How does a protein hold on to a surface that is part grease and part polar? On this SAM-dependent methyltransferase from Dialister, the site combined exposed hydrophobic side chains with a strand edge, a polar loop and nearby arginines. A nanobody had to cover the first without stranding the hydrogen-bonding groups of the rest. Nothing here was measured: the structures were predicted, and each effect came from comparing computed interfaces.

The target sequence was: MNTGVTTIRNYSRPVRDEARERASALALPYVPREGTLEDMAAMNHMEGFLIYGKKQPSFWTGGEEYRFHLGTAVLRTAQMERGNSDRLCRLLPPERPLSVLDATFGQGGDSTVMSWFLGKEGNVTSLEKSTVLYEIGRVGLSSFDGGNERITKALRHIHLLHEDFRTFLQKAAPKSFDVIYFDTMFRAPVKRDVNRMEGFRRAASYDLLDEEILTLALHIARKRIIVKERPFSLLFQNSLFSSIYSHQGQSTAYGVIDV

The starting nanobody, numbered sequentially along its chain, was: QVQLVESGGRLVQTGGSLRLSCAASGDTDRIQGMGWFRQAPGKEREFVAAIFFSNGATYYADSVAGRFTISRDNAKNTVALQMNSLKPEDTAIYYCAAEVRIEGDLVKFYWGQGTQVTVSS

Predicted structure:
Amino acid sequence: MNTGVTTIRNYSRPVRDEARERASALALPYVPREGTLEDMAAMNHMEGFLIYGKKQPSFWTGGEEYRFHLGTAVLRTAQMERGNSDRLCRLLPPERPLSVLDATFGQGGDSTVMSWFLGKEGNVTSLEKSTVLYEIGRVGLSSFDGGNERITKALRHIHLLHEDFRTFLQKAAPKSFDVIYFDTMFRAPVKRDVNRMEGFRRAASYDLLDEEILTLALHIARKRIIVKERPFSLLFQNSLFSSIYSHQGQSTAYGVIDV
Amino acid sequence: QVQLVESGGRLVQTGGSLRLSCAASGDTDRIQGMGWFRQAPGKEREFVAAIFFSNGATYYADSVAGRFTISRDNAKNTVALQMNSLKPEDTAIYYCAAEVRIEGDLVKFYWGQGTQVTVSS
């Protein structure tokens, strides 16, 4: 996706300087804010903009805007506070301390819930290939107010890397993480978009998880590999999976490989 | 513990229609959903369509969306795949699958033996 970096209208000098610095760091072109984003996109042959000027940067594309938000993590952590188990966190091994590699950060929801669940006894390292999702996540993790102390601490404890998980796994030391987590749900067809999700989908990098990557992950993980997918995913027919968890009424399932 | 039997596969002409059926037997009370997969000669098995029993939600592969319809007989553990506007690319062995709850959220998949669909030019 051809993406530029710009600012809000009526920007201050510090905002402009931040946008320029981040554009350089992200290897994206900086485009000074002049008029509407639609006109700037057409003039500069760009499909979207990473926008600075508010507390959290946003991504604009095709009239839609994505910002960092907690999504379902708020509900999921609230349910655990009520004594209910979380579908993902229940699959984490019980031993502590626990190191987790979230290979697919995305919006950061699963990383946030795992970091919240593990607390001080956890180490969540997360990977994101998309430059836009990485940058929005980077600022969100460091400065977003989670609405309560525990969620906010969970955000601050996540170590986010701008990395392709394929490249990262090829270089990672053997047995360097207790758990490796993949969420590959966005490779399957989705129903027509609702406006609130379109900006995220356009920013997301859709990667395939294959047997080669699972084999690499087996050398890196000490305890478990967990894969989130749609029910009926053919990936789960791979003999490496020891168990599959699918809840009635949910559009997601989890496959588990015991290492 | 669950047995699946497909029926209805045959030779049809391009542009034609065909209805496949899959009947489940055994411990059918634990079935959470059923679906169809296919495998063309020389290709890997691929997803076609699924229906979830709890809410009736249906999902389709892009290659068949708008042409195929999956449905469930409410009184039985039988699903059907109505295939319209058939193309030679739809030629495959069609497999029925069921997602069966074992304990808690733990599931297992069961497969039928398959039924051949051939679409002639």
């Amino acid at each position: 996706m051809n993406t530029g970096v710009t600012t809000i209208r009526n920007y201050s000098r510090p905002v402009r300087d931040e946008a320029r610095e981040r554009a350089s760091a992200l290897a994206l072109p900086y485009v000074p804010r002049e008029g509407t984003l639609e006109d700037m996109a057409a003039m500069n042959h760009m499909e979207g903009f990473l926008i600075y000027g508010k507390k959290q940067p946003s991504f604009w594309t095709g009239g839609e805007e994505y910002r960092f938000h907690l999504g379902t993590a708020v509900l999921r952590t609230a349910q655990m506070e009520r004594g209910n188990s979380d579908r993902l966190c229940r699959l984490l091994p019980p031993e502590r301390p626990l190191s987790v590699l979230d290979a697919t950060f995305g919006q950061g929801g699963d990383s946030t819930v795992m970091s919240w669940f593990l607390g001080k006894e956890g180490n969540v390292t997360s990977l994101e290939k998309s430059t836009v999702l990485y940058e929005i996540g980077r600022v969100g993790l460091s400065s977003f107010d989670g609405g309560n102390e525990r969620i906010t601490k969970a955000l601050r404890h996540i170590h986010l890397l701008h990395e392709d998980f394929r490249t990262f796994l090829q270089k990672a030391a053997p047995k360097s993480f207790d758990v490796i987590y993949f969420d590959t749900m966005f490779r399957a067809p989705v129903k027509r978009d609702v406006n609130r999700m379109e900006g995220f989908r356009r920013a997301a990098s859709y990667d395939l998880l294959d047997e080669e990557i699972l084999t690499l992950a087996l050398h890196i993980a000490r305890k478990r590999i967990i894969v989130k997918e749609r029910p009926f995913s053919l990936l789960f027919q791979n003999s490496l999976f020891s168990s599959i968890y699918s809840h009635q009424g949910q559009s997601t399932a989890y496959g588990v490989i015991d290492v | 513990q669950v047995q699946l039997v497909e029926s209805g596969g045959r030779l049809v002409q391009t542009g034609g229609s065909l209805r496949l059926s899959c009947a489940a037997s055994g411990d059918t009370d634990r079935i959470q959903g059923m679906g169809w997969f296919r495998q063309a000669p020389g290709k890997e098995r691929e997803f076609v369509a699924a229906i979830f029993f709890s809410n009736g939600a249906t999902y389709y592969a892009d290659s068949v969306a708008g042409r195929f319809t999956i449905s469930r007989d409410n009184a039985k553990n039988t699903v059907a795949l109505q295939m319209n506007s058939l193309k030679p690319e739809d030629t495959a062995i069609y497999y029925c699958a069921a997602e069966v709850r074992i304990e808690g959220d733990l599931v297992k998949f069961y497969w039928g033996q398959g039924t051949q669909v051939t679409v002639s030019s």

At the outset, the binder's Phe37, Ala50, Phe52 and Phe109 gathered around the target's Phe232, while its CDR3 residues 105 to 107 ran alongside target residues 243 to 247. Each candidate was compared with the best design so far, which I will call the reference.

With F52P, the binder was predicted to grip the target far worse. Phe52 in CDR2 had rested against the target's Pro231 and Phe232, and with proline no reliable bound arrangement emerged. Proline's constraint on the backbone may have mattered more than the missing aromatic ring.

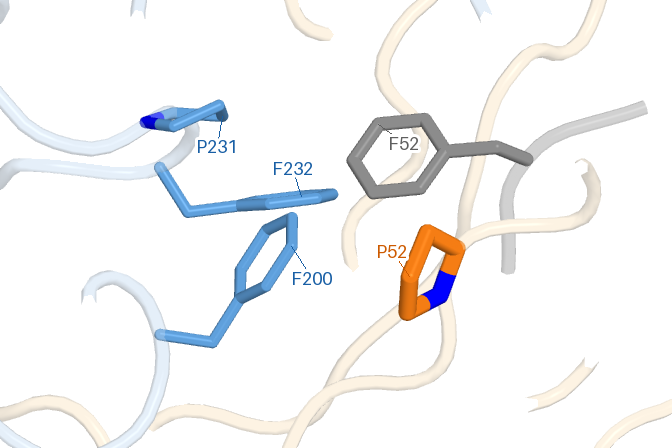
F52P is shown with the old side chain in gray, the new one in orange, and target residues Phe200, Pro231 and Phe232 in blue. The close-ups each come from a single predicted structure, whose polar contacts are dashed; the text goes by what most predictions agree on, which may be fewer bonds.

Were D105L adopted, the prediction said, the target would be held far more weakly. Asp105 in CDR3 had formed a salt bridge with the target's Arg90, touched Tyr245, hydrogen bonded to His247 and paired backbone to backbone with Ser246. Leucine left the complex unsettled, perhaps because a branched, greasy group suited this polar spot poorly.

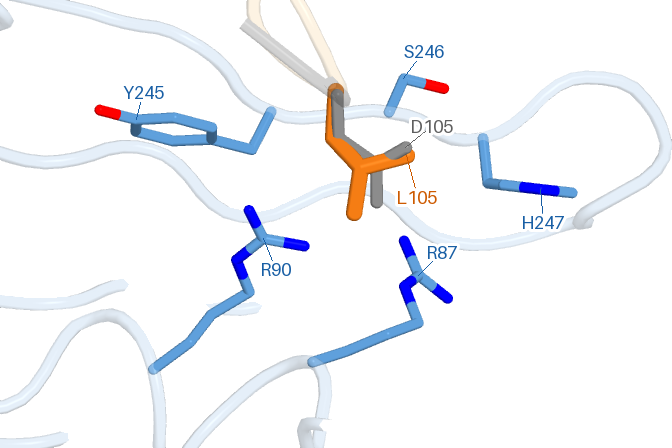
D105L is shown with target Arg87, Arg90, Tyr245, Ser246 and His247.

For predicted binding, D105H was very harmful. Histidine can hydrogen bond, yet it also gave no trustworthy complex. Its bulky ring may have disturbed the backbone pairing with the target's Ser246.

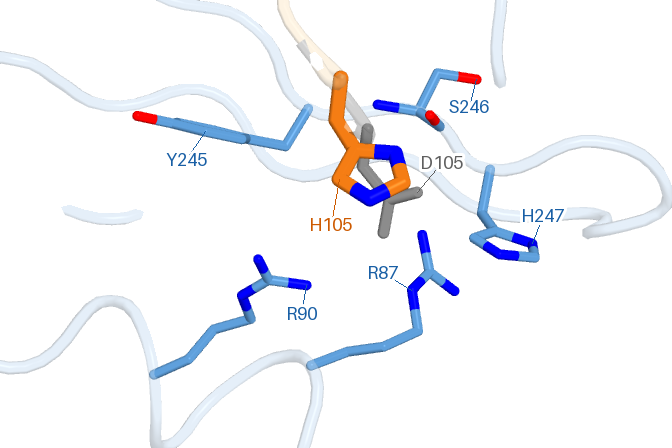
D105H is shown with target Arg87, Arg90, Tyr245, Ser246 and His247.

For Q32N, the model expected binding to rise. Gln32 in CDR1 had hydrogen bonded to the backbone of the target's Ser246 and leaned on Gln248. Asparagine, one carbon shorter, both touched Gln248 and hydrogen bonded to it, which may have been an easier fit. Although the binder's Asp105 lost contact with His247, this candidate became the reference.

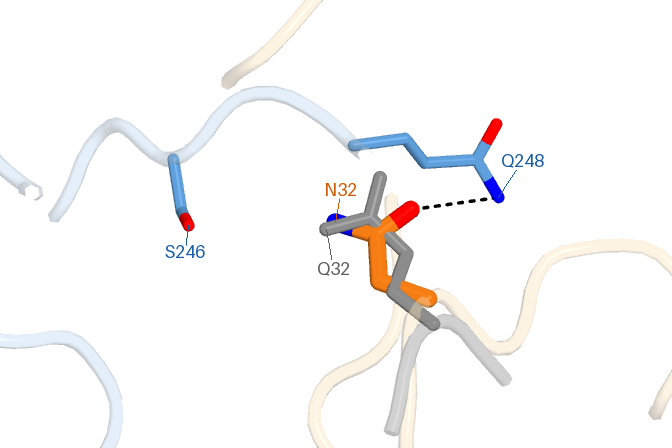
Q32N is shown with target Ser246 and Gln248.

A50D, in CDR2, strongly favored binding in the prediction. Alanine had only touched the target's Phe232; aspartate kept that contact and added a salt bridge to Arg230, a plausible source of the gain. The binder's Glu99 and Phe109 also reached Pro231, while its Ser54 stopped leaning on Gln248. The replacement was carried forward.

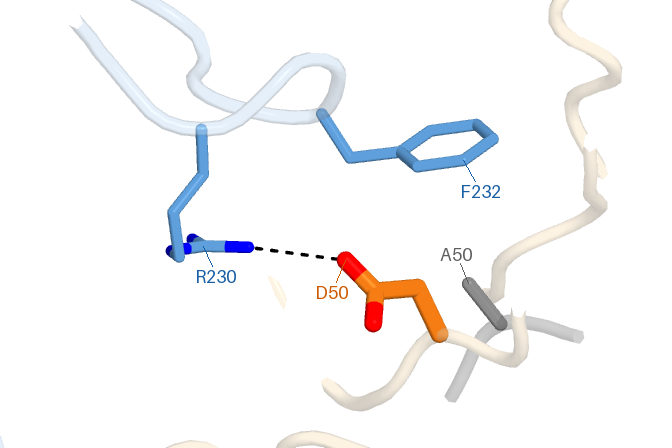
A50D is shown with target Arg230 and Phe232.

Together, G33P, T58I and R101L seemed to hurt computed binding badly. The original residues, one in each CDR, had only grazed the target's Phe232, Lys191 and Gln248 respectively, yet the candidate found no dependable placement. Swapping flexible glycine for proline could have distorted CDR1, but no single replacement could be blamed.

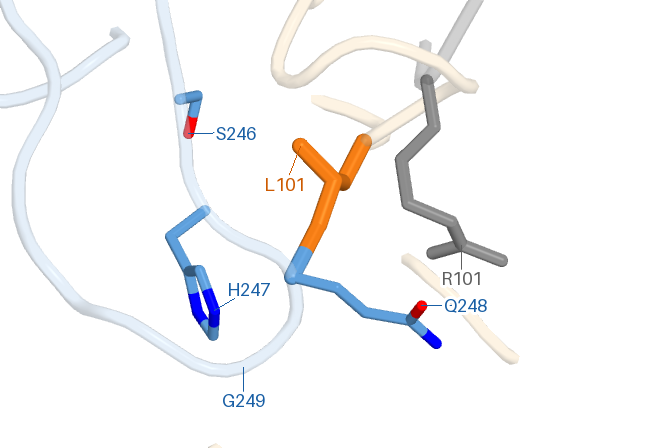
R101L is shown with target Ser246, His247, Gln248 and Gly249.

With D50T, D105T and L106Y, the predicted grip was far worse, and no convincing complex formed. The reference had used Asp50 and Asp105 for salt bridges to the target's Arg230 and Arg90, and Leu106 to cover Ser243 and Tyr245. Both charges disappeared while a larger ring arrived beside the strand, so the causes could not be separated.

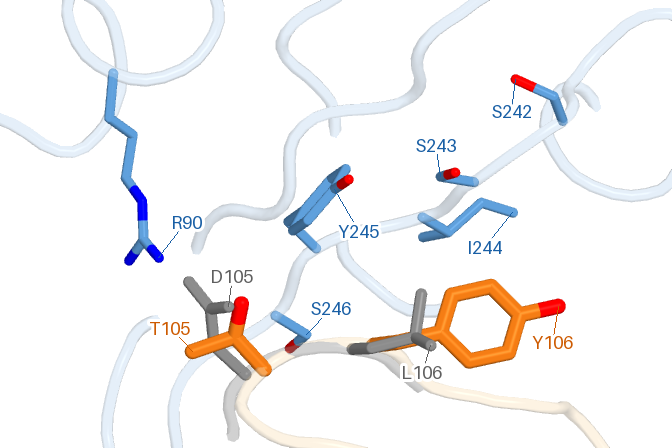
D105T and L106Y are shown with target Arg90 and residues Ser242 through Ser246.

Were E99K adopted, the target was expected to be held far more weakly. Glu99 in CDR3 had lain against the target's Pro231 and Phe232 and hydrogen bonded to Ser246. Lysine kept all of this and packed against Ser246 too, while the binder's Ser54 and Asp105 regained Gln248 and His247. The contacts did not explain the loss.

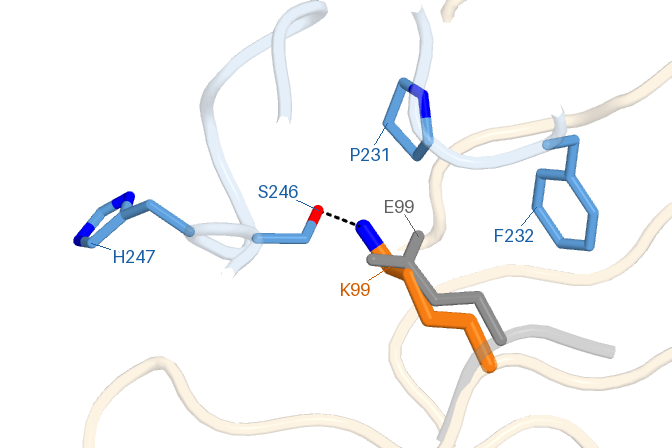
E99K is shown with target Pro231, Phe232, Ser246 and His247.

For modelled binding, T58S was inconsequential. Thr58 in CDR2 had merely brushed the target's Lys191, and serine made no lasting contact, so the lost methyl group probably did little. The binder's Ser54 gained a hydrogen bond to the Gly249 backbone, but the reference stayed.

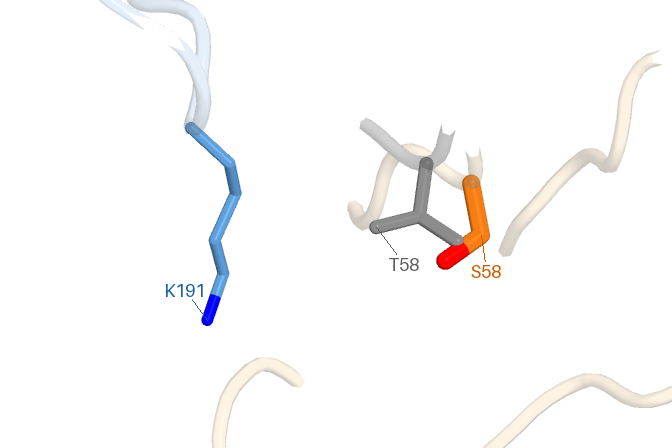
T58S is shown with target Lys191.

For N32E, the model expected binding to fall. In this reference, Asn32 sat only lightly against the target's Ser246 and Gln248, and glutamate just skimmed Gln248. A longer side chain, carrying a charge with no evident partner, may have suited this loop less well.

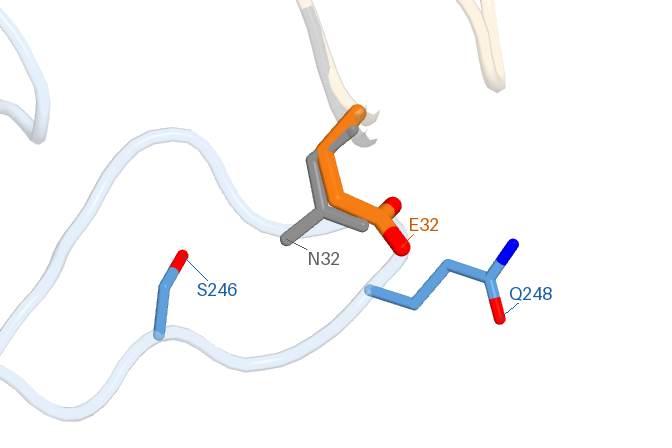
N32E is shown with target Ser246 and Gln248.

The combination of M34V, F52L and E99K favored binding in the prediction, and became the reference. Val34 in CDR1, like methionine before it, hardly reached the target's Phe232. Phe52 had by then been pressing on Pro231, Phe232, Gln250 and Ser251, whereas leucine made only glancing contacts. Lys99 made the same contacts as when it was tried alone. Since it had been so costly then, its effect evidently depended on one or both companions. Perhaps smaller neighbors gave it room, though the contacts did not establish that.

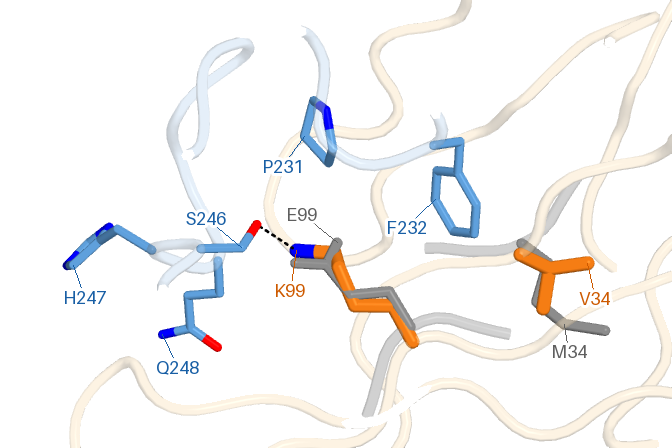
E99K and M34V are shown with target Pro231, Phe232, Ser246, His247 and Gln248.

Restoring three starting residues through N32Q, D50A and K99E seemed to hurt predicted binding severely. Gln32 still touched the target's Gln248, but Ala50 gave up the Arg230 salt bridge, and Glu99 kept its Ser246 hydrogen bond while losing Pro231. The binder's Ser54 also let go of Gln248, and its Phe109 of Ile244. This agreed with the earlier gain from Asp50, without isolating it.

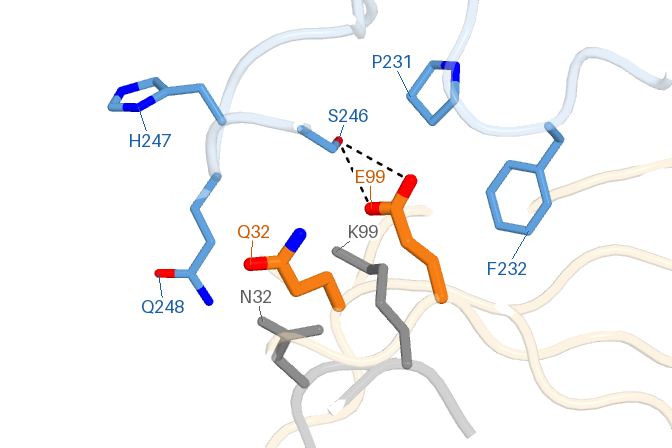
K99E and N32Q are shown with target Pro231, Phe232, Ser246, His247 and Gln248.

With G33T, V34I and V107S, the binder's computed grip was far worse, and its position became uncertain. Gly33 and Val34 had lain at the fringe of the target's Phe232, while Val107 in CDR3 had paired with the backbone of Ile244 and nestled against Ile244 and Ser246. Losing that hydrophobic cover, crowding CDR1, or both could have been responsible.

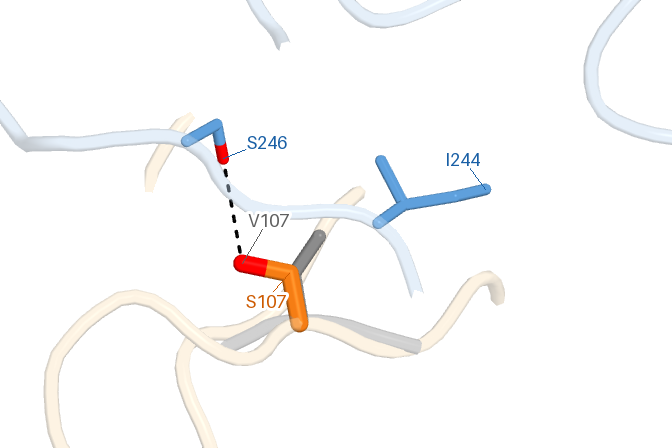
V107S is shown with target Ile244 and Ser246.

Were D105S adopted, the target was predicted to be held about equally tightly. Asp105 no longer bridged to the target's Arg90 in this reference. Serine lost Tyr245 but kept the His247 contact and the backbone bond to Ser246, suggesting that the charge was dispensable here. Nearby, the binder's Ser54 shifted its hydrogen bond from Gln248 to Gly249, joined by Asn55. The reference was unchanged.

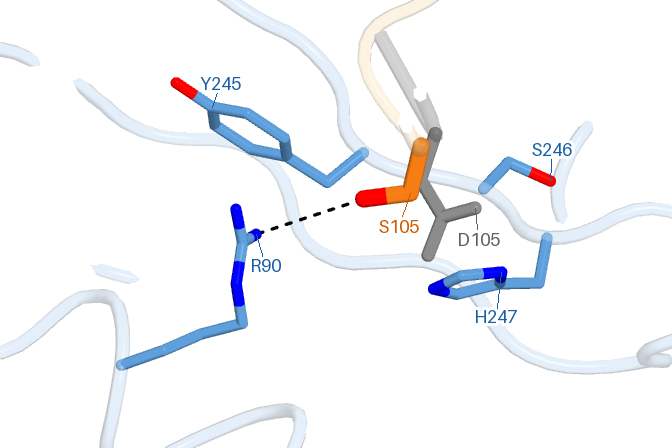
D105S is shown with target Arg90, Tyr245, Ser246 and His247.

For predicted binding, D105E made little difference and was not kept. The longer glutamate preserved aspartate's contacts and formed salt bridges with the target's Arg87 and Arg90. Such pairs can yield little when the charges are already well solvated by water, which may have been the case here.

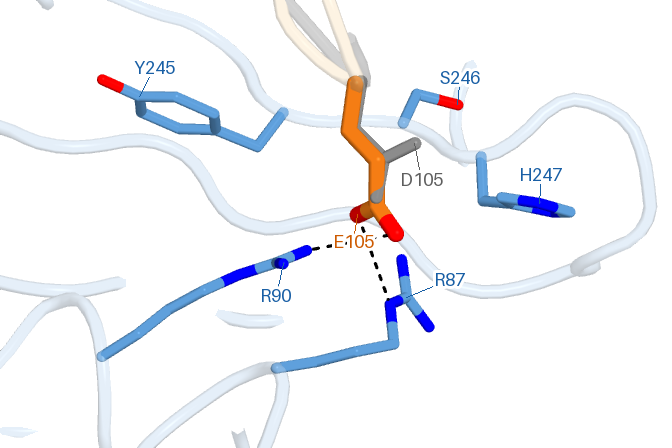
D105E is shown with target Arg87, Arg90, Tyr245, Ser246 and His247.

The best design therefore carried Q32N, M34V, A50D, F52L and E99K. It was predicted to bind far better than the start, with a confidently modelled interface.

Its sequence was: QVQLVESGGRLVQTGGSLRLSCAASGDTDRINGVGWFRQAPGKEREFVADILFSNGATYYADSVAGRFTISRDNAKNTVALQMNSLKPEDTAIYYCAAKVRIEGDLVKFYWGQGTQVTVSS

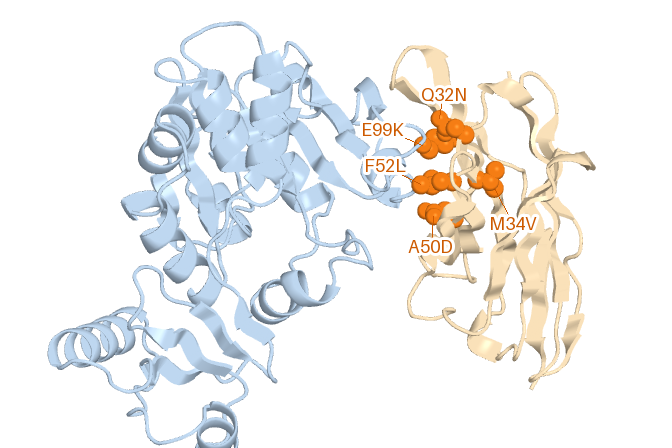
The whole final complex is shown with the target in pale blue, the binder in pale orange, and side chains that differ from the start as orange spheres.

So what did this target want? The predictions favored an aromatic surround for its Phe232, supplied by the binder's Phe37, Phe47 and Phe109, with aspartate at binder position 50 to meet Arg230. They favored a short, neutral amide at 32 beside Gln248. Lysine at 99 belonged in the best design only in the company of Val34 and Leu52.

Along the target's strand edge, the favored designs kept hydrophobic Leu106 and Val107, and backbone hydrogen bonds from binder positions 105 and 107. Position 105 accepted aspartate, serine or glutamate, and extra salt bridges there bought no clear advantage. The predictions argued against leucine or histidine at 105, proline at 52 and glutamate at 32. They also suggested caution over replacing Gly33, though that was only tried alongside other replacements.